# A nanobody against an archaeal aminoglycoside phosphotransferase domain-containing protein

Target sequence, possibly a single domain of the protein: MSLFGLGSVHFSISGKRRMEAEYAFNDLLSRRGIPVPSILGADQKSRTILFSYVSGDQLSNLLPRMAGGTQIGQREREAAYQAGKLMAGAHQLEAALGDTKPENFLVEKKGDVTLVDLEQARYRGDYSWDLAEFLFYSGHYWLSFNKTLAGYVDAFIKGYREQGSATTIRAAASPRYVRVFSVWTPPNILHHVRKKLTEV

Starting nanobody sequence: EVQLVESGGGLVQAGGSLRLSCAASGSISGSKLMRWYRQAPGKQRELVASIDRNSIANYVDSVKGRFTISRDNAENTLYLQMNSLKPEDTAVYYCWDFRPGDPPVVYWGQGTQVTVSS

Predicted complex (target, then binder):
């Protein structure tokens, strides 16, 4: 549903509701200092929003190499930490993001993160789903639970806990969320990430 | 909808080599992640190797150094080069393809038998 790349980025949003959510939650988060792209223009008739360009790599592009490594790099650790921090910030504003796949986090060279694609955001939605999707979906790149995945999860939790509830973290381990990812995330990954969430 | 067809299996002596192919009915350039799995008789299906759209490959320890996963987007084919085969490698090998979307979709092949004799 969303497109990212070099230059100006625009979204062609398929539904009126999704466009309204994208605009409203981008505006809310931007006004409260959460890093999101600037809205440059919007047209309800074409259901199009034009966003400022955001430099950086999709977080998803960093994960395959991280999965094969022995130690989480500083940029990747910082990105996971910042993703957790900004997610907690959104939740404090009563905004559930709805779609927290790592593709939606753009990572600059120092690890600073910009959040994109807010079309599924909801007022007072399911905050624990946001954590579950971010962590369990990311896990599909790993073949085994290793130090790099442990570091990724720990950094995310540390960031989230700066403002976010431990109760929300523990609830993200619910089987109702975990089973969604069993189709593509290996069972041993689901098990160990779940264990880390319940121990918070 | 994508169909995956594995080929290249067979009977081989321990220490030998085989190259498996997984031909996709459509483009694999849209695949987010592809994997090989295997299932030995009486055992659960297990991961063997993965390769993402940027050709970053990862392997389970038991095959690391012996197996090489690769993808050819022009031919829409995933490969598994298996060297230094052991009787423990005897299994049906399955191709697996993960496509992005809402929801994401997974496709499985029907499998090809590999038998390694001692």
């Amino acid at each position: 549903m969303s497109l990212f790349g070099l230059g100006s980025v625009h979204f062609s949003i398929s539904g009126k509701r999704r466009m309204e959510a994208e605009y409203a939650f981008n505006d809310l988060l931007s006004r409260r200092g959460i890093p999101v792209p600037s809205i440059l223009g919007a047209d309800q008739k074409s259901r199009t929003i034009l966003f400022s360009y955001v430099s950086g790599d999709q977080l998803s592009n960093l994960l395959p190499r991280m999965a094969g490594g022995t130690q989480i790099g500083q940029r990747e650790r910082e990105a996971a930490y910042q993703a957790g921090k900004l997610m907690a910030g959104a939740h404090q504003l009563e905004a559930a993001l709805g779609d927290t796949k790592p593709e939606n986090f753009l990572v600059e060279k120092k690890g600073d993160v910009t959040l994109v694609d807010l079309e599924q955001a909801r007022y007072r939605g399911d905050y624990s789903w946001d954590l579950a999707e971010f962590l369990f979906y990311s896990g599909h790149y790993w073949l085994s639970f290793n130090k790099t995945l442990a570091g990724y999860v720990d950094a995310f939790i540390k960031g989230y806990r700066e403002q976010g509830s431990a109760t929300t973290i523990r609830a993200a381990a619910s089987p109702r969320y975990v089973r969604v990812f069993s189709v593509w995330t290996p069972p041993n990954i689901l098990h160990h990430v779940r264990k880390k969430l319940t121990e918070v | 909808e994508v169909q995956l067809v594995e080929s290249g299996g067979g009977l081989v002596q321990a220490g030998g080599s085989l190259r498996l192919s997984c031909a996709a009915s459509g483009s694999i350039s849209g695949s987010k992640l592809m994997r090989w799995y295997r299932q030995a008789p009486g055992k659960q299906r297990e991961l063997v190797a993965s390769i993402d759209r940027n050709s970053i490959a990862n392997y389970v320890d038991s095959v690391k150094g012996r197996f090489t996963i690769s993808r050819d987007n022009a031919e829409n084919t995933l490969y598994l080069q298996m060297n230094s085969l052991k009787p423990e490698d005897t299994a049906v090998y399955y191709c697996w393809d993960f496509r992005p979307g809402d929801p994401p979709v997974v496709y499985w092949g029907q499998g090809t038998q590999v038998t390694v004799s001692s």

The site on the target centred on four aromatic residues: Tyr137, His140 and Tyr141 on a helix, and Trp184 in a loop. The binder's CDR1 and CDR3 loops met this patch and formed salt bridges with the target's Glu103 and Lys101. CDR2 lay against a helical stretch containing the target's Pro64, Arg65 and Gly68, while the framework covered target residues Leu143 and Pro186.

Residues are numbered sequentially along each chain, not by an antibody scheme. All structures and effects described here came from computation, and none was measured in an experiment.

## 1. D52N

The binder's Asp52, in CDR2, rested against the target's Pro64. Changing it to asparagine was predicted to diminish binding sharply. Asn52 still touched that proline, although the binder's Leu33 lost its contact with the target's Tyr141. So small a change in contacts did not readily explain the size of the penalty.

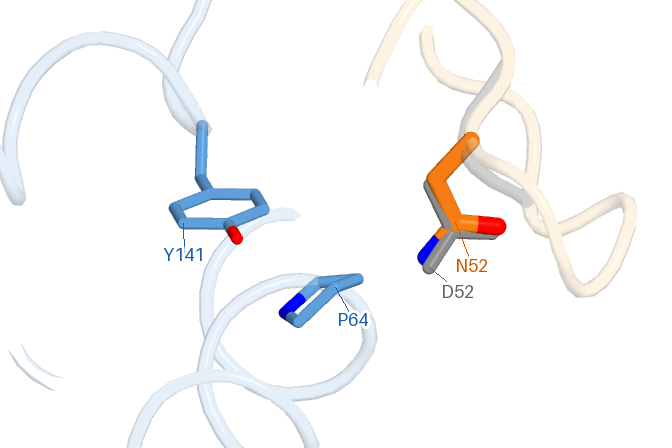
D52N beside the target's Pro64 and Tyr141, with the old side chain in gray, the new one in orange and target residues in blue. Each close-up shows one of several predicted models, with close polar atoms joined by dashes; the discussion ignores those that don't recur across predictions.

## 2. I56L

Ile56, also in CDR2, lay against the target's Pro64 and Arg65. The predicted effect of leucine here was strongly negative, and the mutant could not be placed reliably on the target. The two side chains are the same size, so the position of the branch probably mattered.

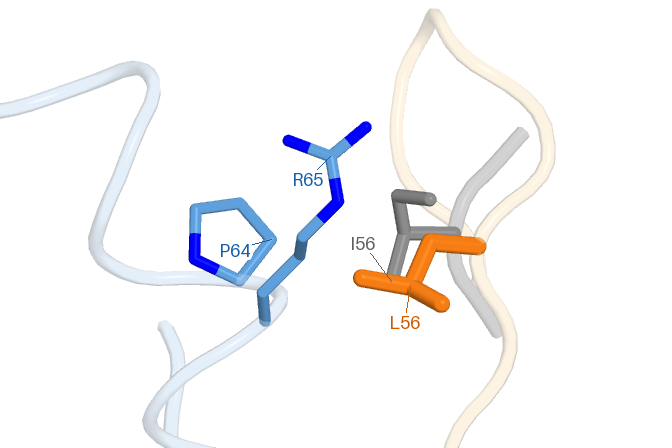
I56L with the target's Pro64 and Arg65.

## 3. P104D

In CDR3, Pro104 touched the target's Trp184. Replacing it with aspartate was predicted to boost binding, and this mutant became the best design so far.

Asp104 kept the tryptophan contact, formed a salt bridge with the target's Lys101, and both touched and hydrogen-bonded to the target's Tyr137. The binder's Asp102 gained a salt bridge with the target's Arg18. The binder's Lys32 moved its hydrogen bond from the target's Tyr141 to Tyr137 and lost its packing against Tyr137 and His140. The likely benefit was a carboxylate that could satisfy a positive charge and a hydroxyl together, which proline cannot do.

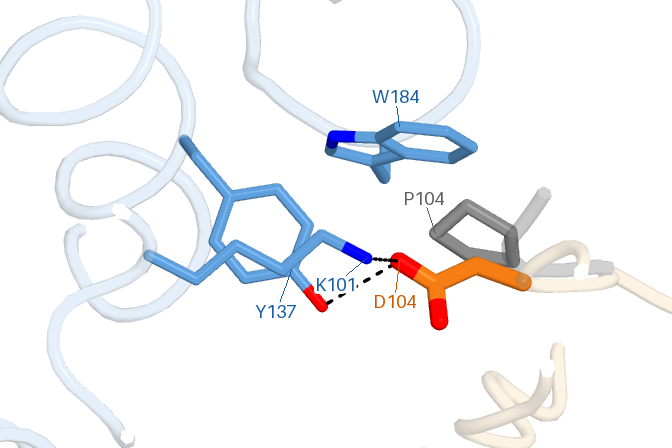
P104D with the target's Lys101, Tyr137 and Trp184.

## 4. V106Y

With P104D carried forward, tyrosine replaced CDR3's Val106, which sat against the target's Val183 and Trp184. This was predicted to be severely damaging. No dependable model of the complex emerged, perhaps because a space suited to valine could not hold an aromatic ring.

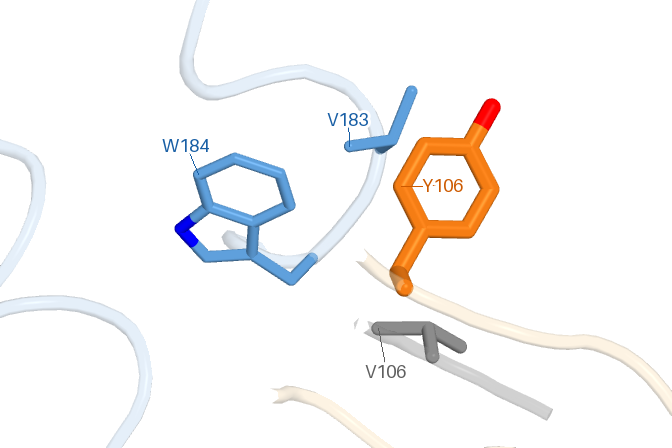
V106Y with the target's Val183 and Trp184.

## 5. K32R, L33M and F98L

In CDR1, Lys32 bonded to the target's Glu103 and Tyr137, and Leu33 touched its His140 and Tyr141. CDR3's Phe98 lay among the target's Tyr137, His140 and Trp184. Together, the three mutations were predicted to diminish binding greatly.

Arg32 and Met33 kept their predecessors' contacts, but Leu98 no longer reached Tyr137, and the binder's Asp104 lost its salt bridge to the target's Lys101. These losses may have outweighed new contacts from CDR2's Asn54 and Asn58 to the target's Asn61 and Leu143, respectively. No single mutation could be blamed.

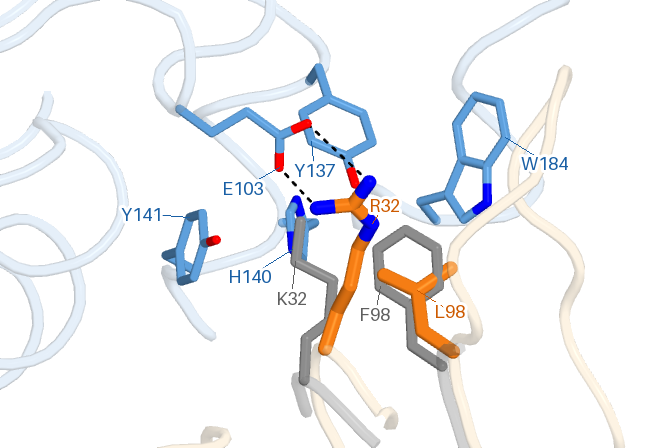
F98L and K32R with the target's Glu103, Tyr137, His140, Tyr141 and Trp184.

## 6. I56V, N58A and F98I

The binder's Asn58 hydrogen-bonded to the target's backbone at Pro64 and Gly68. It was changed along with nearby Ile56 and with Phe98, which faced the aromatic patch. The combination had a strongly negative predicted effect and left the binder's placement uncertain. Alanine cannot make side-chain hydrogen bonds, a plausible cause, though this mutant did not separate the three changes.

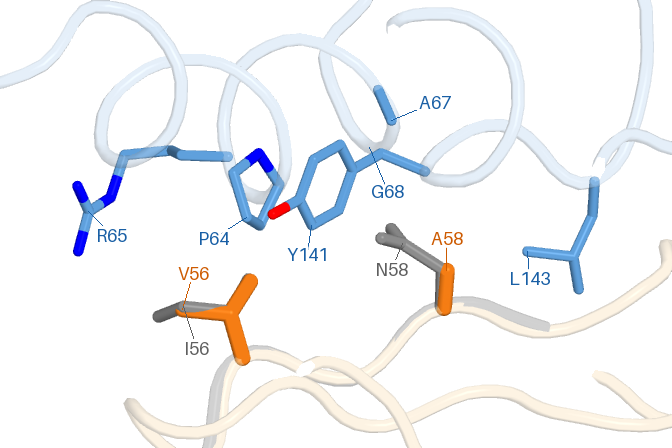
N58A and I56V, laid onto the earlier design's pose, with the target's Pro64, Arg65, Ala67, Gly68, Tyr141 and Leu143.

## 7. F98I

Here the binder's Phe98, which touched the target's Tyr137, His140 and Trp184, was changed alone. Isoleucine was predicted to be damaging. Of those partners it kept only Trp184, while elsewhere the binder's Asn58 gained contact with the target's Leu143. The shorter, branched side chain apparently could not span the patch.

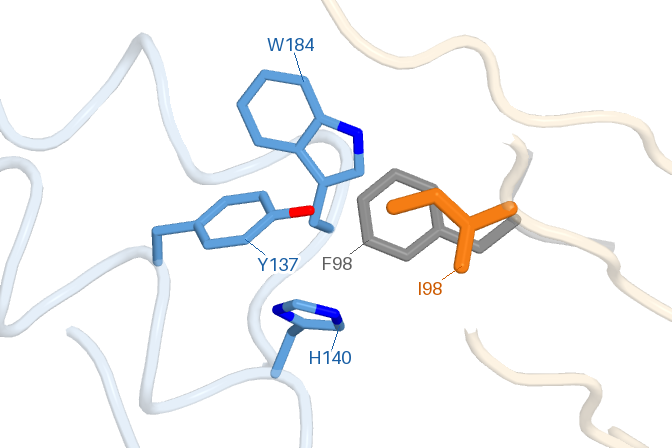
F98I with the target's Tyr137, His140 and Trp184.

## 8. I56V

This mutation removed one carbon from the binder's Ile56, where it met the target's Pro64 and Arg65. It was predicted to be tolerated but brought no gain, so isoleucine stayed. Val56 held both contacts. Valine and isoleucine branch at the beta carbon and leucine does not, which suggested that shape near the backbone counted for more than length.

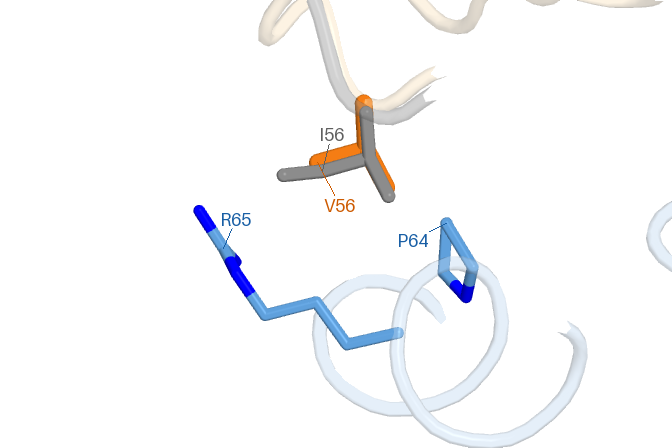
I56V with the target's Pro64 and Arg65.

## 9. D102L

CDR3's Asp102 formed a salt bridge with the target's Arg18. The predicted effect of leucine was neutral, and the mutation was not kept. Leu102 made no lasting contact with the target, so the bridge seemed to contribute little, as is common for ion pairs exposed to water.

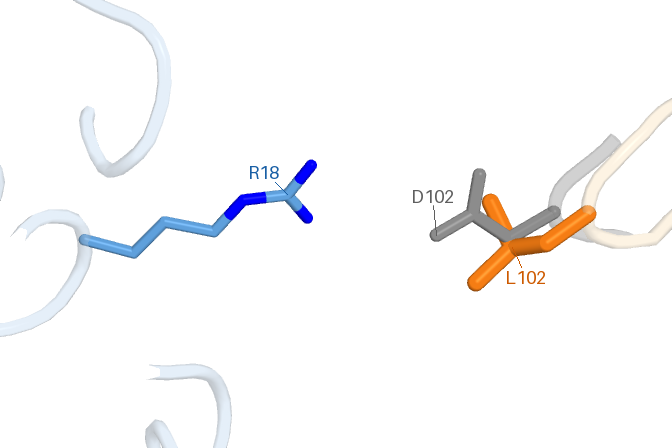
D102L with the target's Arg18.

## 10. N58Y, F98N and V106F

The binder's Asn58 held the target's backbone at Pro64 and Gly68, its Phe98 spanned the aromatic patch, and its Val106 met the target's Val183 and Trp184. Mutating all three was predicted to be highly damaging, and no convincing bound arrangement was found. Crowding from the new rings or loss of the ring at position 98 could each have contributed.

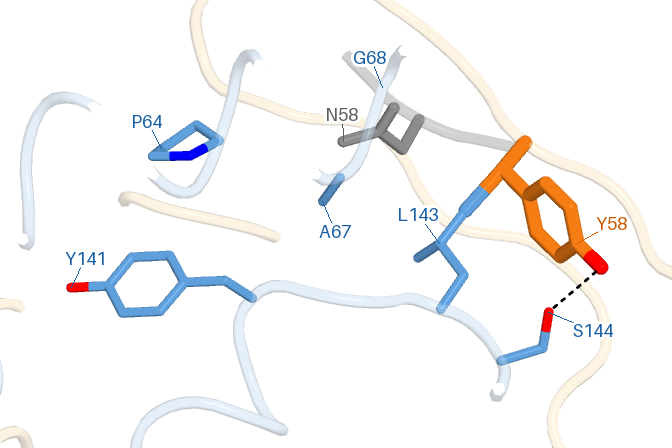
N58Y with the target's Pro64, Ala67, Gly68, Tyr141, Leu143 and Ser144.

## 11. S50L, D102S and D104E

CDR2's Ser50 only grazed the target's Leu143, while CDR3's Asp102 and Asp104 paired with the target's Arg18 and Lys101. Predicted binding was essentially unchanged, and none of these mutations was carried forward.

Glu104 reproduced all of the aspartate's contacts, suggesting that either acid could serve. Leu50 settled against Leu143, and Ser102 had no stable partner. The binder's Leu47 lost touch with the target's Pro186, and its Asn58 lost the bond to the target's Gly68. Gains and losses may have cancelled.

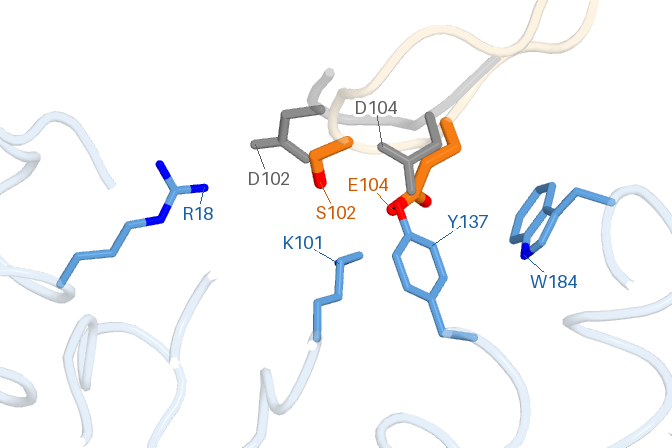
D104E and D102S with the target's Arg18, Lys101, Tyr137 and Trp184.

## 12. K32E, D52A and F98K

The binder's Lys32 made a salt bridge to the target's Glu103 and a hydrogen bond to its Tyr137. Binder residues Asp52 and Phe98 lay against the target's Pro64 and the aromatic patch, respectively. This combination was predicted to be advantageous, and all three mutations joined P104D in the best design so far.

Glu32 touched and hydrogen-bonded to the target's Tyr137 and Tyr141, despite lying near the like charge of Glu103. Ala52 kept the proline contact. Lys98 retained all of phenylalanine's partners and added hydrogen bonds to the target's Tyr137 and His140. In CDR2, Asn54 gained a hydrogen bond to the backbone of the target's Asn61, and Asn58 touched the target's Leu143.

Lysine's long carbon chain can lie along aromatic rings while its amine reaches their polar groups. The added bonds may have outweighed the repulsion between the glutamates, but the share of each mutation remained unknown.

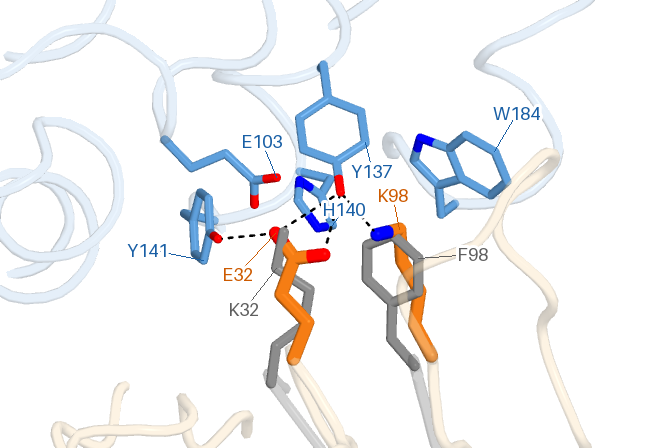
K32E and F98K with the target's Glu103, Tyr137, His140, Tyr141 and Trp184.

## 13. E32M, N54D and D104V

The binder's Glu32 bonded to the target's Tyr137 and Tyr141, Asn54 to the target's Asn61 backbone, and Asp104 to the target's Lys101 and Tyr137. Replacing all three was predicted to diminish binding severely, and the complex could not be modelled with confidence. Methionine and valine cannot reproduce the carboxylates' polar bonds, a likely cost, although N54D may also have played a part.

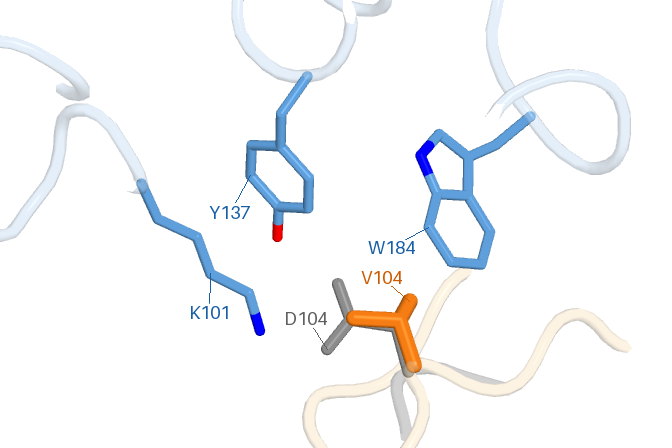
D104V, laid onto the earlier design's pose, with the target's Lys101, Tyr137 and Trp184.

## 14. N58F

The binder's Asn58 hydrogen-bonded to the target's backbone at Pro64 and Gly68 and touched its Leu143. Phenylalanine had a large negative predicted effect, with no trustworthy placement of the binder. Its ring offers no equivalent of the amide's hydrogen bonds and may also have been too bulky.

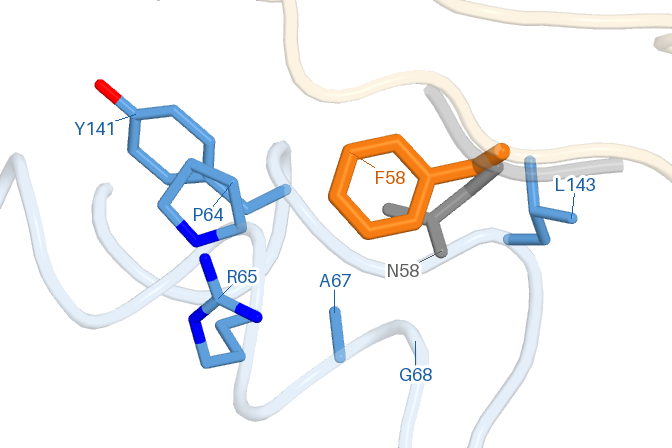
N58F with the target's Pro64, Arg65, Ala67, Gly68, Tyr141 and Leu143.

## 15. N54T, D102N and D104K

The binder's Asn54 bonded to the target's Asn61 backbone, and CDR3's Asp102 and Asp104 paired with the target's Arg18 and Lys101. This mutant was predicted to diminish binding. Thr54 touched Asn61 without the hydrogen bond, Asn102 merely brushed the target's Trp184, and Lys104 found no consistent partner. A positive charge facing Lys101 was a plausible cause, though it was not tested alone.

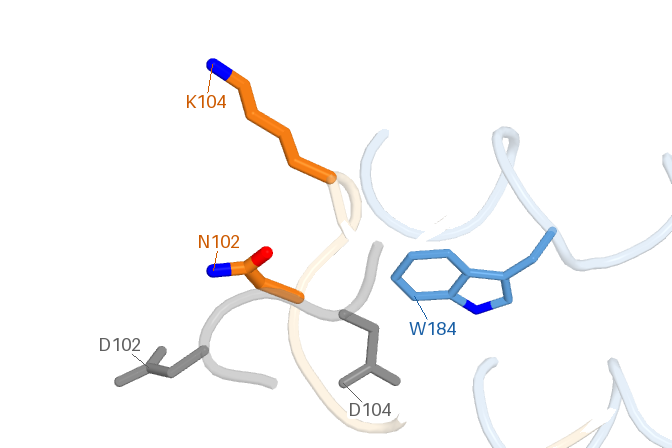
D104K and D102N with the target's Trp184, the old binder laid onto the new pose.

## 16. W96L, D102Q and D104I

In CDR3, Trp96 leaned on the target's Trp184, while Asp102 and Asp104 made their salt bridges to the target's Arg18 and Lys101. The predicted effect of changing all three was strongly negative.

Leu96 lost steady contact, Gln102 only skimmed the target's Glu133, and Ile104 kept just Trp184. The binder's Glu32 escaped the target's Glu103 and bonded to its His140, but binder residues Glu32 and Lys98 lost packing against the target's Tyr141 and Tyr137, respectively. Since position 102 had tolerated change, the losses at 96 and 104 were the likelier causes.

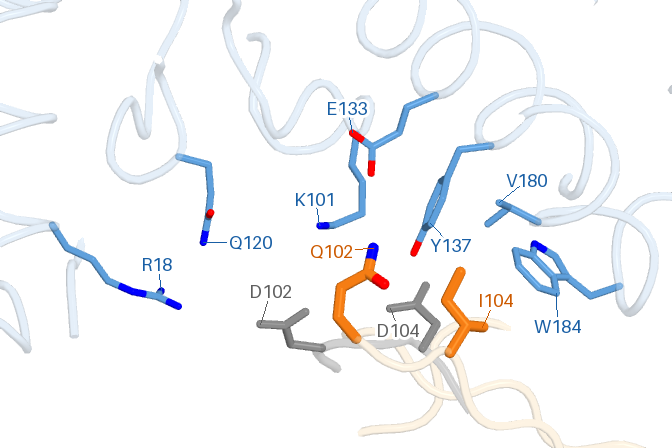
D104I and D102Q with the target's Arg18, Lys101, Gln120, Glu133, Tyr137, Val180 and Trp184.

## 17. N58S

Serine replaced the binder's Asn58, which bonded to the target's Pro64 and Gly68 backbone and touched its Leu143. The mutation was predicted to be very damaging. Ser58 kept the leucine contact but lost the backbone bonds, and the binder's Glu32 stopped packing against the target's Tyr137. Although polar, serine was probably too short, which suggested that bulk alone did not explain the other results at this position.

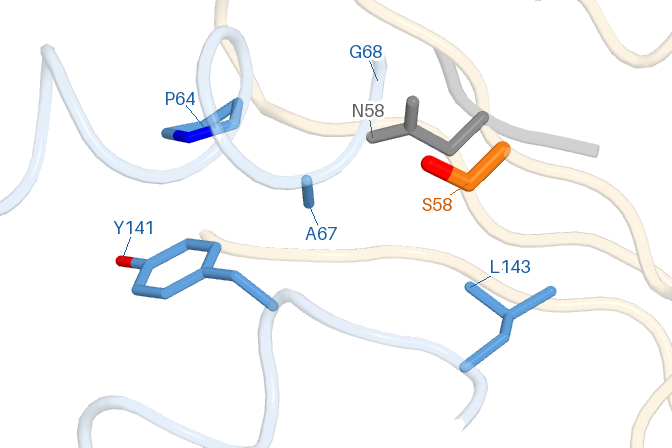
N58S with the target's Pro64, Ala67, Gly68, Tyr141 and Leu143.

## The resulting design and what the target wants

The best design overall was mutant 12, carrying K32E, D52A, F98K and P104D. It was predicted to bind far better than the starting nanobody, and its interface was modelled with confidence.

Final sequence: EVQLVESGGGLVQAGGSLRLSCAASGSISGSELMRWYRQAPGKQRELVASIARNSIANYVDSVKGRFTISRDNAENTLYLQMNSLKPEDTAVYYCWDKRPGDPDVVYWGQGTQVTVSS

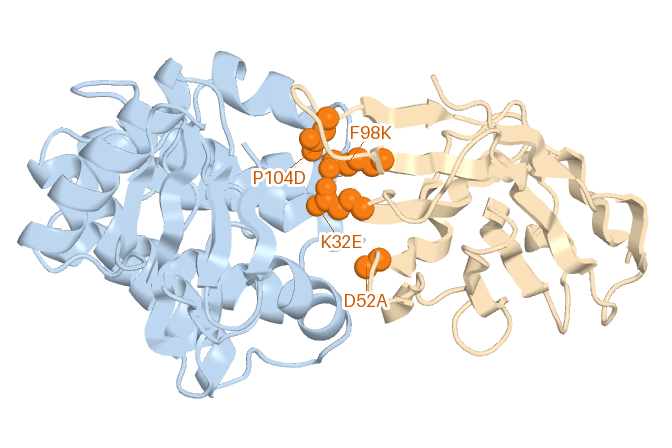
The whole final complex, with the target in pale blue, the binder in pale orange and the side chains that differ from the start as orange spheres.

The predictions favored side chains that both packed against the target's aromatic patch and hydrogen-bonded to it. The clearest case was an acid at binder position 104, reaching the target's Lys101 and Tyr137. Binder position 98 suited a residue long enough to span the target's Tyr137, His140 and Trp184, such as phenylalanine or lysine. The binder's Lys98, Glu32 and Ala52 were favored as a set and are best kept together.

Around that core, the predictions favored asparagine at binder position 58 for its bonds to the target's backbone, beta-branched isoleucine or valine at 56, and compact valine at 106. The binder's Trp96 seemed worth retaining, though it was never changed alone. Its Leu33, Arg35 and Leu47 also lined the interface without being tested individually, while position 102 appeared permissive.

The predictions argued against asparagine at binder position 52, leucine at 56, smaller or aromatic residues at 58, shorter side chains at 98 and aromatic rings at 106. On evidence from combined mutations, they also disfavored hydrophobic or positively charged replacements for the acid at 104.